The target is an NTP transferase domain-containing protein from Thermococcus sp.

Target sequence: MAMPKTAVILAAGLGTRMGGKPKGLLKVAGREILYRTMTLLQRNGVERFVIVTNERYAPLYREFLERHGFTAELVINPEPEKGNGHSLHLAKGTVSGKFVLVMSDHVYS

Starting binder sequence: MRKVRIFLVEIELKDGGPVLIPFLVDDGSSEEELERKKEELAEKMREFMEENPEEFNGSFYVRVLEVYED

In silico complex, binder last:
Amino acid sequence: MAMPKTAVILAAGLGTRMGGKPKGLLKVAGREILYRTMTLLQRNGVERFVIVTNERYAPLYREFLERHGFTAELVINPEPEKGNGHSLHLAKGTVSGKFVLVMSDHVYS
Amino acid sequence: MRKVRIFLVEIELKDGGPVLIPFLVDDGSSEEELERKKEELAEKMREFMEENPEEFNGSFYVRVLEVYED
Repeated sequence: MAMPKTAVILAAGLGTRMGGKPKGLLKVAGREILYRTMTLLQRNGVERFVIVTNERYAPLYREFLERHGFTAELVINPEPEKGNGHSLHLAKGTVSGKFVLVMSDHVYS
Repeated sequence: MRKVRIFLVEIELKDGGPVLIPFLVDDGSSEEELERKKEELAEKMREFMEENPEEFNGSFYVRVLEVYED
């Protein structure tokens, strides 16, 4: 199955249950959850990543991308309290057509 | 190169999209466990859409797919 070429990662939530850390950057077995997700998507045809985050977490995501050699566009949601729908709304200005949506709060992992 | 299973949720947007949301499936899940997790996922997706009515029309599909890992 071919994935769309673009993925949007919603990562603006403040993660109060996780001690104020971005959930996608928490490690499982020595690797960040987001590392596994992005690697899986790249192997299946995703070429462009857009990460919607907040000002507090943006430096953490930049460091993560740099450390692993990922390229992604960062979009800052200035109102993260409005939730994932608002982040999605902001991201829609950066994409067209079908895209993969990743919610880093991981209701399924 | 290894194949893994994912749930893939395809959701219609009111404007733009559609979007595909991948969820990993635990290795070794029984068919009953897969079906239960699929129902749980469907309920969570309905909640997400209901919380964001400006973005979604409420139509979605959940499929199980094999994709490549590594």

All structures and binding outcomes described here were predicted by computation, and none was measured.

The first variant was F48->H + E55->Q + L65->V + E69->D. In the starting binder, F48 rested against target N84 and M103, and L65 grazed target M1. Binder E55 and E69 formed salt bridges with target K92 and R36, respectively. The predicted effect on binding was strongly unfavorable, so the starting binder remained the working design. The variant could not be placed reliably on the target. Losing both a hydrophobic ring and a charge may have contributed, but no substitution was isolated.

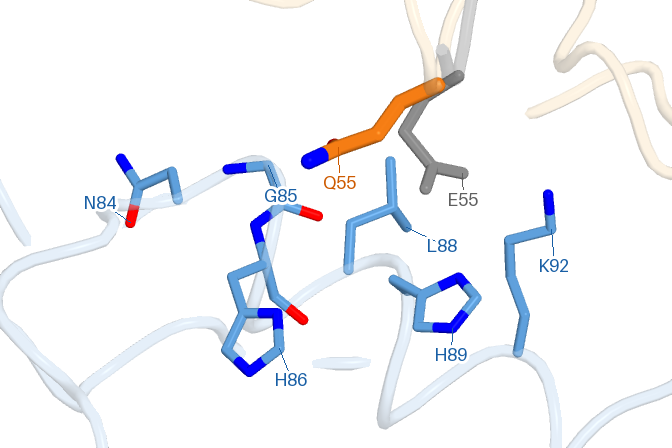
Binder E55->Q is overlaid on the starting pose near target H89 and K92, with the old side chain gray, the new one orange and target residues blue. Each close-up shows one of several predicted models, with close polar atoms joined by dashes; a bond that most other predictions lack is treated as absent in the text.

D26->P changed a binder loop residue that had no stable contact with the target. With this substitution, the modelled complex seemed more tightly bound, and the variant became the working design. Proline made no stable contact either, so any explanation is indirect: its ring may have stiffened the loop in a useful shape.

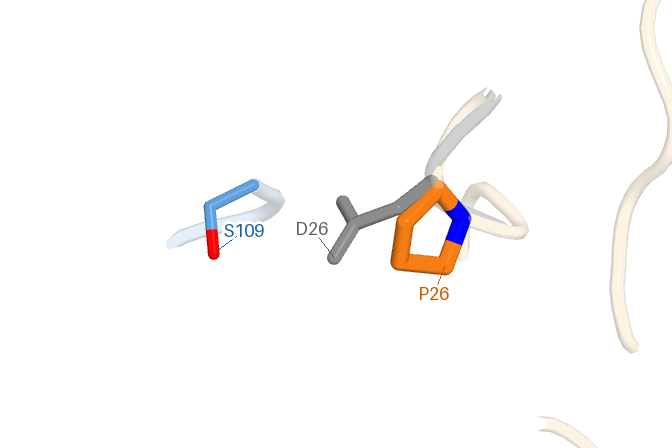
Binder D26->P is shown with target S109.

E69->V replaced the loop glutamate that paired with target R36 and lay against target L40. Versus the working design, it was predicted to bind about equally well and was not kept. Valine still touched L40 but gave up the salt bridge, suggesting that this charge pair contributed little.

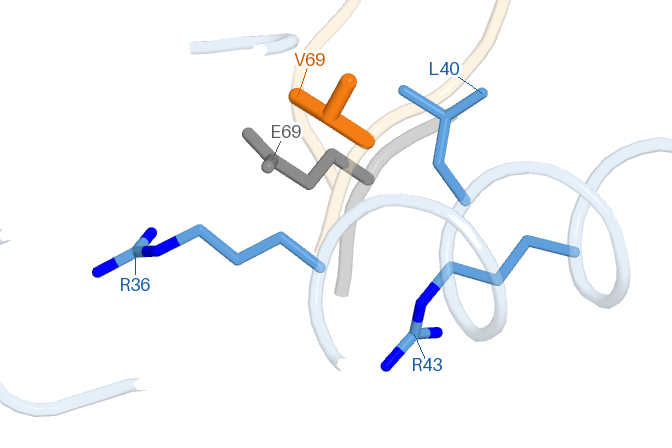
Binder E69->V is shown with target R36, L40 and R43.

P22->A + E69->R altered that glutamate along with a proline in the binder's second strand, which contacted target V100 and V102 and made a backbone hydrogen bond to target Y108. The computed effect was unfavorable, and the pair was dropped. Alanine only brushed target L101, while arginine brought a positive charge close to target R36. Lost packing and charge repulsion were both plausible causes.

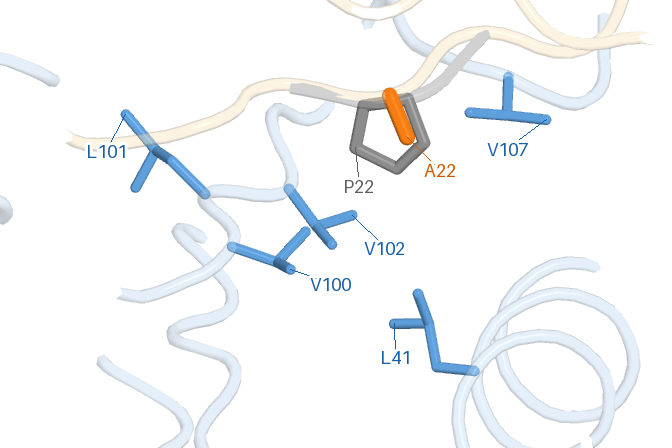
Binder P22->A is shown with target V100, L101 and V102.

Next came I6->L + L20->V + F48->Y + V67->L. Binder I6 grazed target M3 and L40, while L20 lay against target M1, P4 and K98. Binder F48 met target N84 and M103, and V67 met target L40 and N44. The modelled complex seemed more loosely bound, and the variant was set aside. Binder L6 reached target Y108 and L67 kept the old contacts, but V20 lost target M1 and Y48 only skimmed the surface. Poorer packing at these two sites may have outweighed the gain.

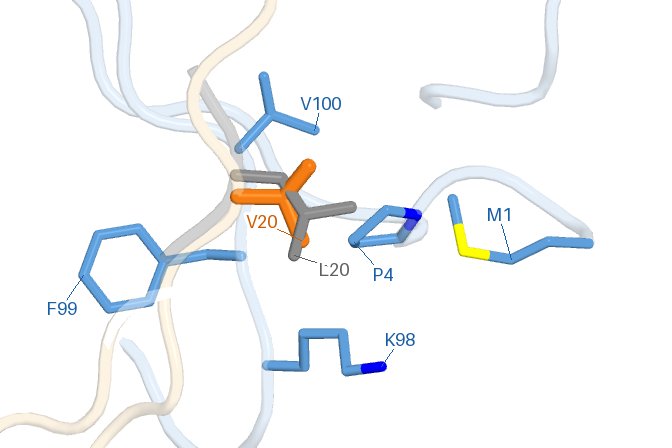
Binder L20->V is shown with target M1, P4 and K98.

F23->T + N52->S + F56->M + R63->W changed residues that contacted, in order, target H106 and Y108, the G85 backbone, L88, and M1. Versus the working design, it was predicted to bind far worse and was discarded. No dependable bound arrangement emerged. Removing two interface phenylalanines could have been costly, though their effects could not be separated from the others.

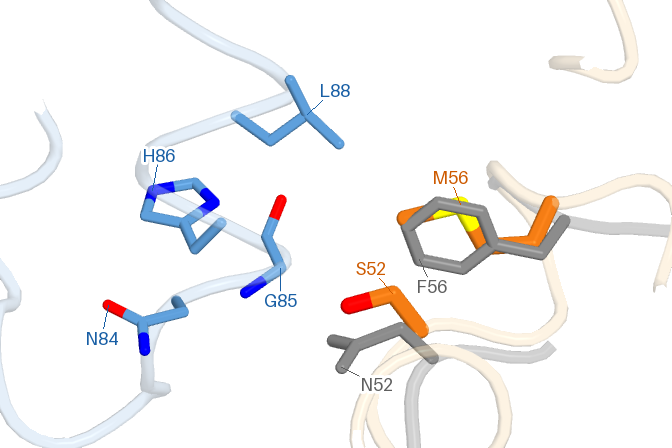
Binder N52->S + F56->M is shown with target G85 and L88.

G17->I + L20->F + L24->P + V67->I fell mostly in the second strand. Binder G17 lightly touched target G97 to F99, and L24 grazed target R36, L40 and Y108. Binder L20 sat against target M1, P4 and K98, and V67 against target L40 and N44. The predicted effect was favorable, and all four entered the working design. Binder I17 now packed against target G97 and P24 against target Y108, while F20 and I67 kept their predecessors' partners. Fuller nonpolar packing probably offset the hydrogen bonds lost at binder D15 and P18, but the credit belonged to the set.

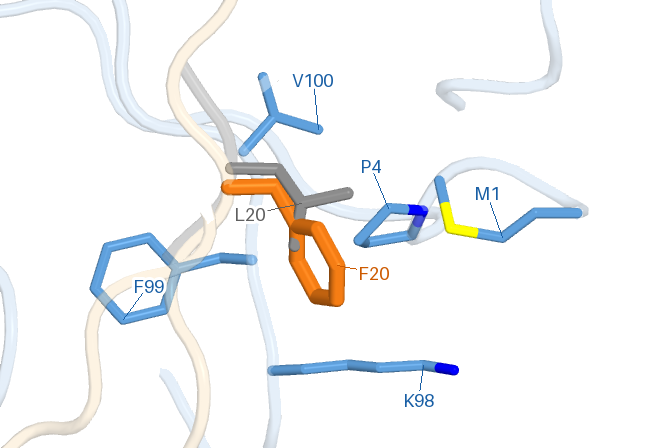
Binder L20->F is shown with target M1, P4, K98 and F99.

E43->V altered a residue in the binder's first helix with no lasting target contact. The modelled complex seemed about as tightly bound as before, and the substitution was not retained. Valine also made no lasting contact, which likely explained the indifference.

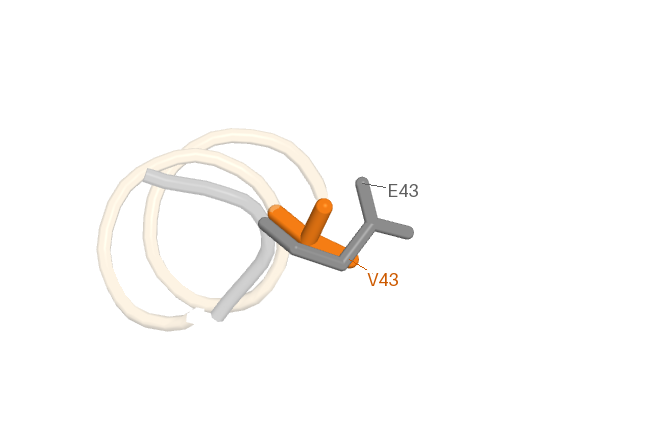
Binder E43->V is shown with no target residue close enough to draw.

In I21->M + V62->I, the original I21 touched target L101, whereas V62 in the third strand had no steady partner. The variant was predicted to bind better than the working design and replaced it. Methionine still touched L101, and I62 remained without a partner. Elsewhere, binder D15 gained a salt bridge with target K92, I17 shifted from target G97 to F99, and P18 regained its backbone hydrogen bond with target F99. The pair may have helped the second strand settle against the target.

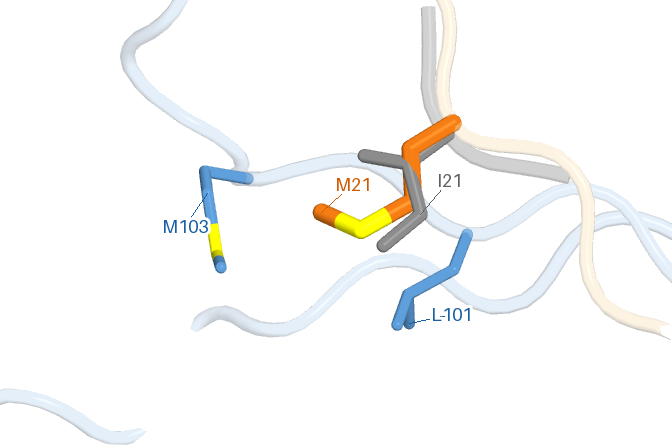
Binder I21->M is shown with target L101 and M103.

F56->H + I67->K replaced a phenylalanine resting on target L88 and an isoleucine against target M3, L40 and N44. The computed effect was strongly unfavorable, and neither was kept. The variant had no reliable pose to inspect, but polar or charged side chains would plausibly suit these largely nonpolar patches poorly.

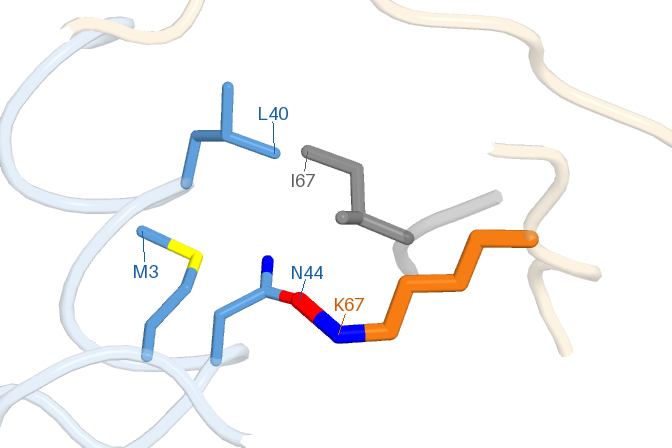
Binder I67->K is shown with target M3, L40 and N44.

Y68->N changed a third-strand residue whose backbone hydrogen-bonded to target N44. With it, the modelled complex seemed about as tightly bound, and the working design stood. The bond persisted, presumably because it did not depend on the tyrosine ring.

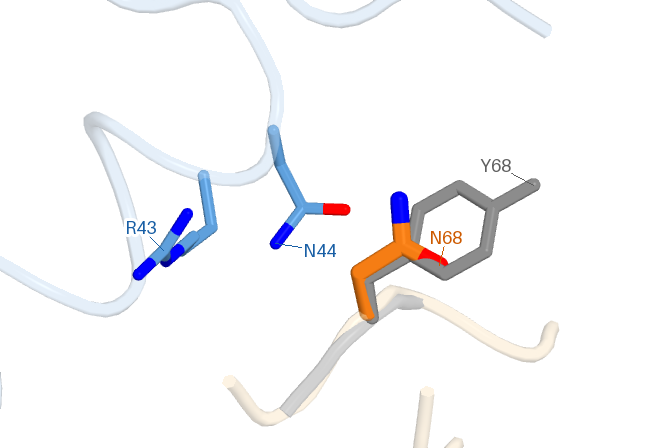
Binder Y68->N is shown with target R43 and N44.

L8->R + Y68->N combined that substitution with one in the first strand, where L8 lay against target M1. The pair was predicted to bind better than the working design and was carried forward. Arginine kept the contact and added a hydrogen bond to the M1 backbone, while binder E69 gained a backbone hydrogen bond to target R43. Since Y68->N alone had been neutral, the gain probably depended on arginine, whose long side chain can pack while its tip donates hydrogen bonds.

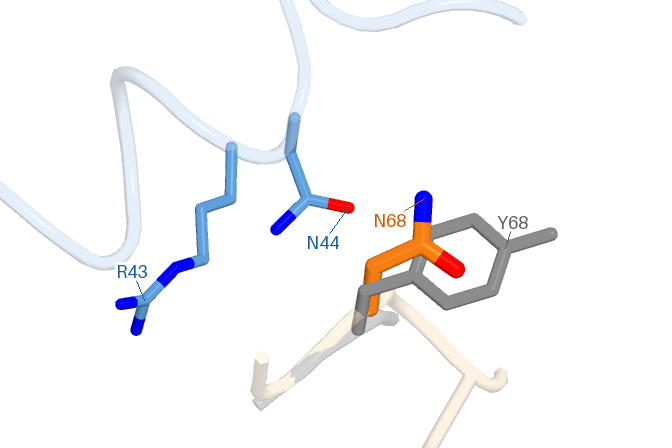
Binder Y68->N is shown in this paired variant with target R43 and N44.

E55->V + E69->V replaced two loop glutamates. Binder E55 touched target L88 and H89 and paired with target K92, while the E69 backbone bonded to target R43. The predicted effect was unfavorable, and the variant was dropped. Binder V55 retained only target L88, and V69 traded its bond for contact with target L40. The lost polar interactions were a likely cause.

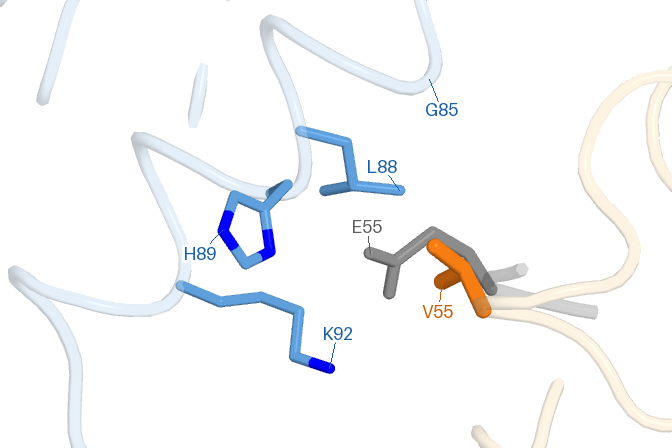
Binder E55->V is shown with target L88, H89 and K92.

R8->L + E69->V changed the residues hydrogen-bonded to target M1 and R43. With these substitutions, the modelled complex seemed more loosely bound, so the working design stayed. Leucine and valine packed against target M1 and L40, respectively, but both bonds disappeared. This fitted a useful role for binder R8, although E69->V, neutral in an earlier design, might have mattered here.

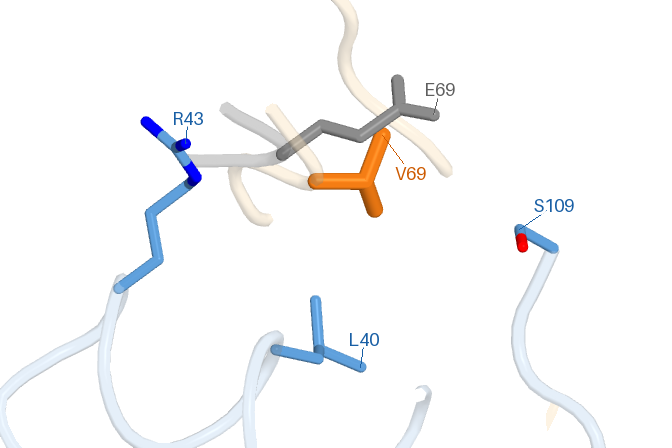
Binder E69->V is shown with target L40 and R43.

E55->V was then made alone, replacing the glutamate beside target L88, H89 and K92. Versus the working design, it was predicted to bind worse and was not adopted. Valine again reached only L88, suggesting that it was too short for H89 and lacked the charge to hold K92.

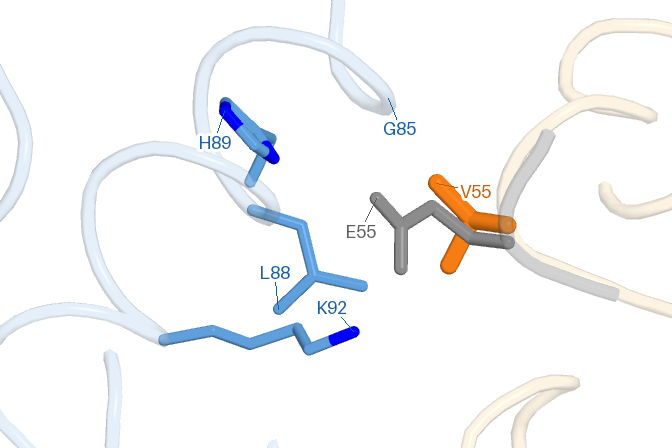
Binder E55->V is shown with target G85, L88, H89 and K92.

M49->V + R63->T altered first-helix and third-strand residues that had no stable target contact in the working design. The computed effect was unfavorable, and the pair was rejected. Neither new residue engaged the target, so direct contacts did not explain the result. Binder D15 lost its salt bridge, however, and I17 and P18 lost their hold on target F99, hinting at an indirect shift.

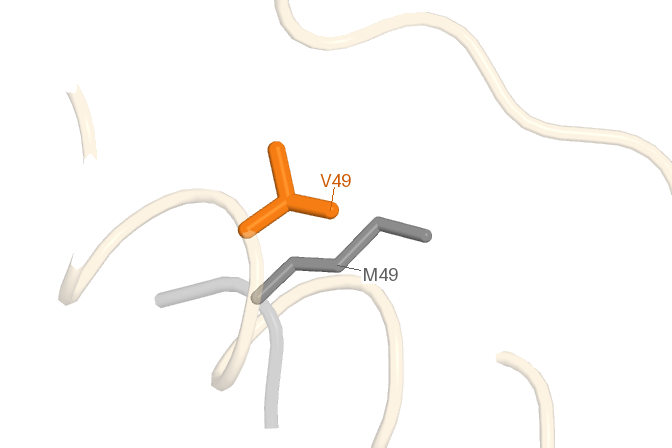
Binder M49->V is shown with no target residue near enough to draw.

I17->Y + D70->E replaced the isoleucine against target F99 and the terminal aspartate that grazed target R43. The modelled complex seemed far more loosely bound, and the variant was discarded. Tyrosine lay against target S96 and G97 instead, E70 still only grazed R43, and binder R8 lost its packing on target M1. The bulky ring may have fitted poorly beside F99, though it was not tested alone.

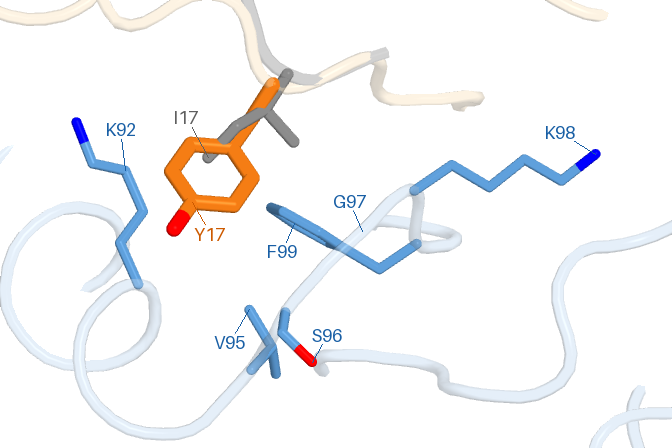
Binder I17->Y is shown with target S96, G97 and F99.

The best design overall carried L8->R + G17->I + L20->F + I21->M + L24->P + D26->P + V62->I + V67->I + Y68->N. It was predicted to bind far better than the starting binder, with a confidently modelled interface.

Final binder sequence: MRKVRIFRVEIELKDGIPVFMPFPVPDGSSEEELERKKEELAEKMREFMEENPEEFNGSFYIRVLEINED

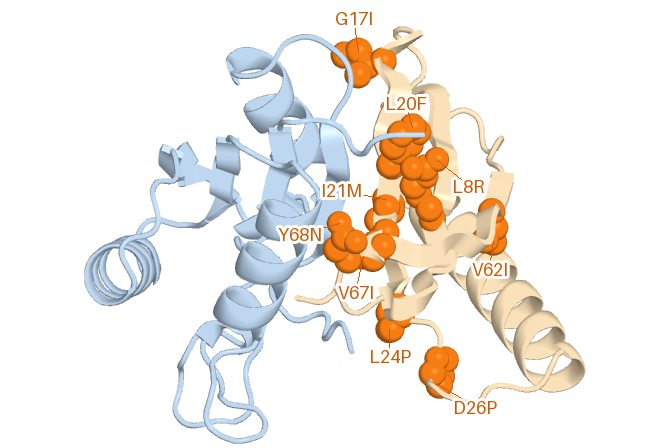
The final complex is shown with the target pale blue, the binder pale orange and side chains that differ from the start as orange spheres.

Against this target, the predictions favored a binder strand at positions 17 to 24 that paired its backbone with target F99 and L101 and carried nonpolar side chains. Binder I17, V19 and M21 covered those two residues, F20 met target P4, P22 met target V100 and V102, and F23 and P24 together covered target H106 and Y108. Around this strand, the favored designs kept hydrophobic residues at binder 48, 56 and 67, facing target M103, L88 and L40.

Among polar contacts, the clearest preference was for glutamate over valine at binder 55, beside target K92, followed by arginine at binder 8, reaching the target M1 backbone. Binder D15 and N52 added bonds to target K92 and G85, and proline at binder 26 helped without steady contact. Binder positions 43, 68 and 69 each tolerated a single substitution. On the weaker evidence of combined substitutions, the predictions argued against smaller side chains at binder 20, 22 and 23, polar ones at 48, 56 and 67, tyrosine at 17, and positive charge beside target R36.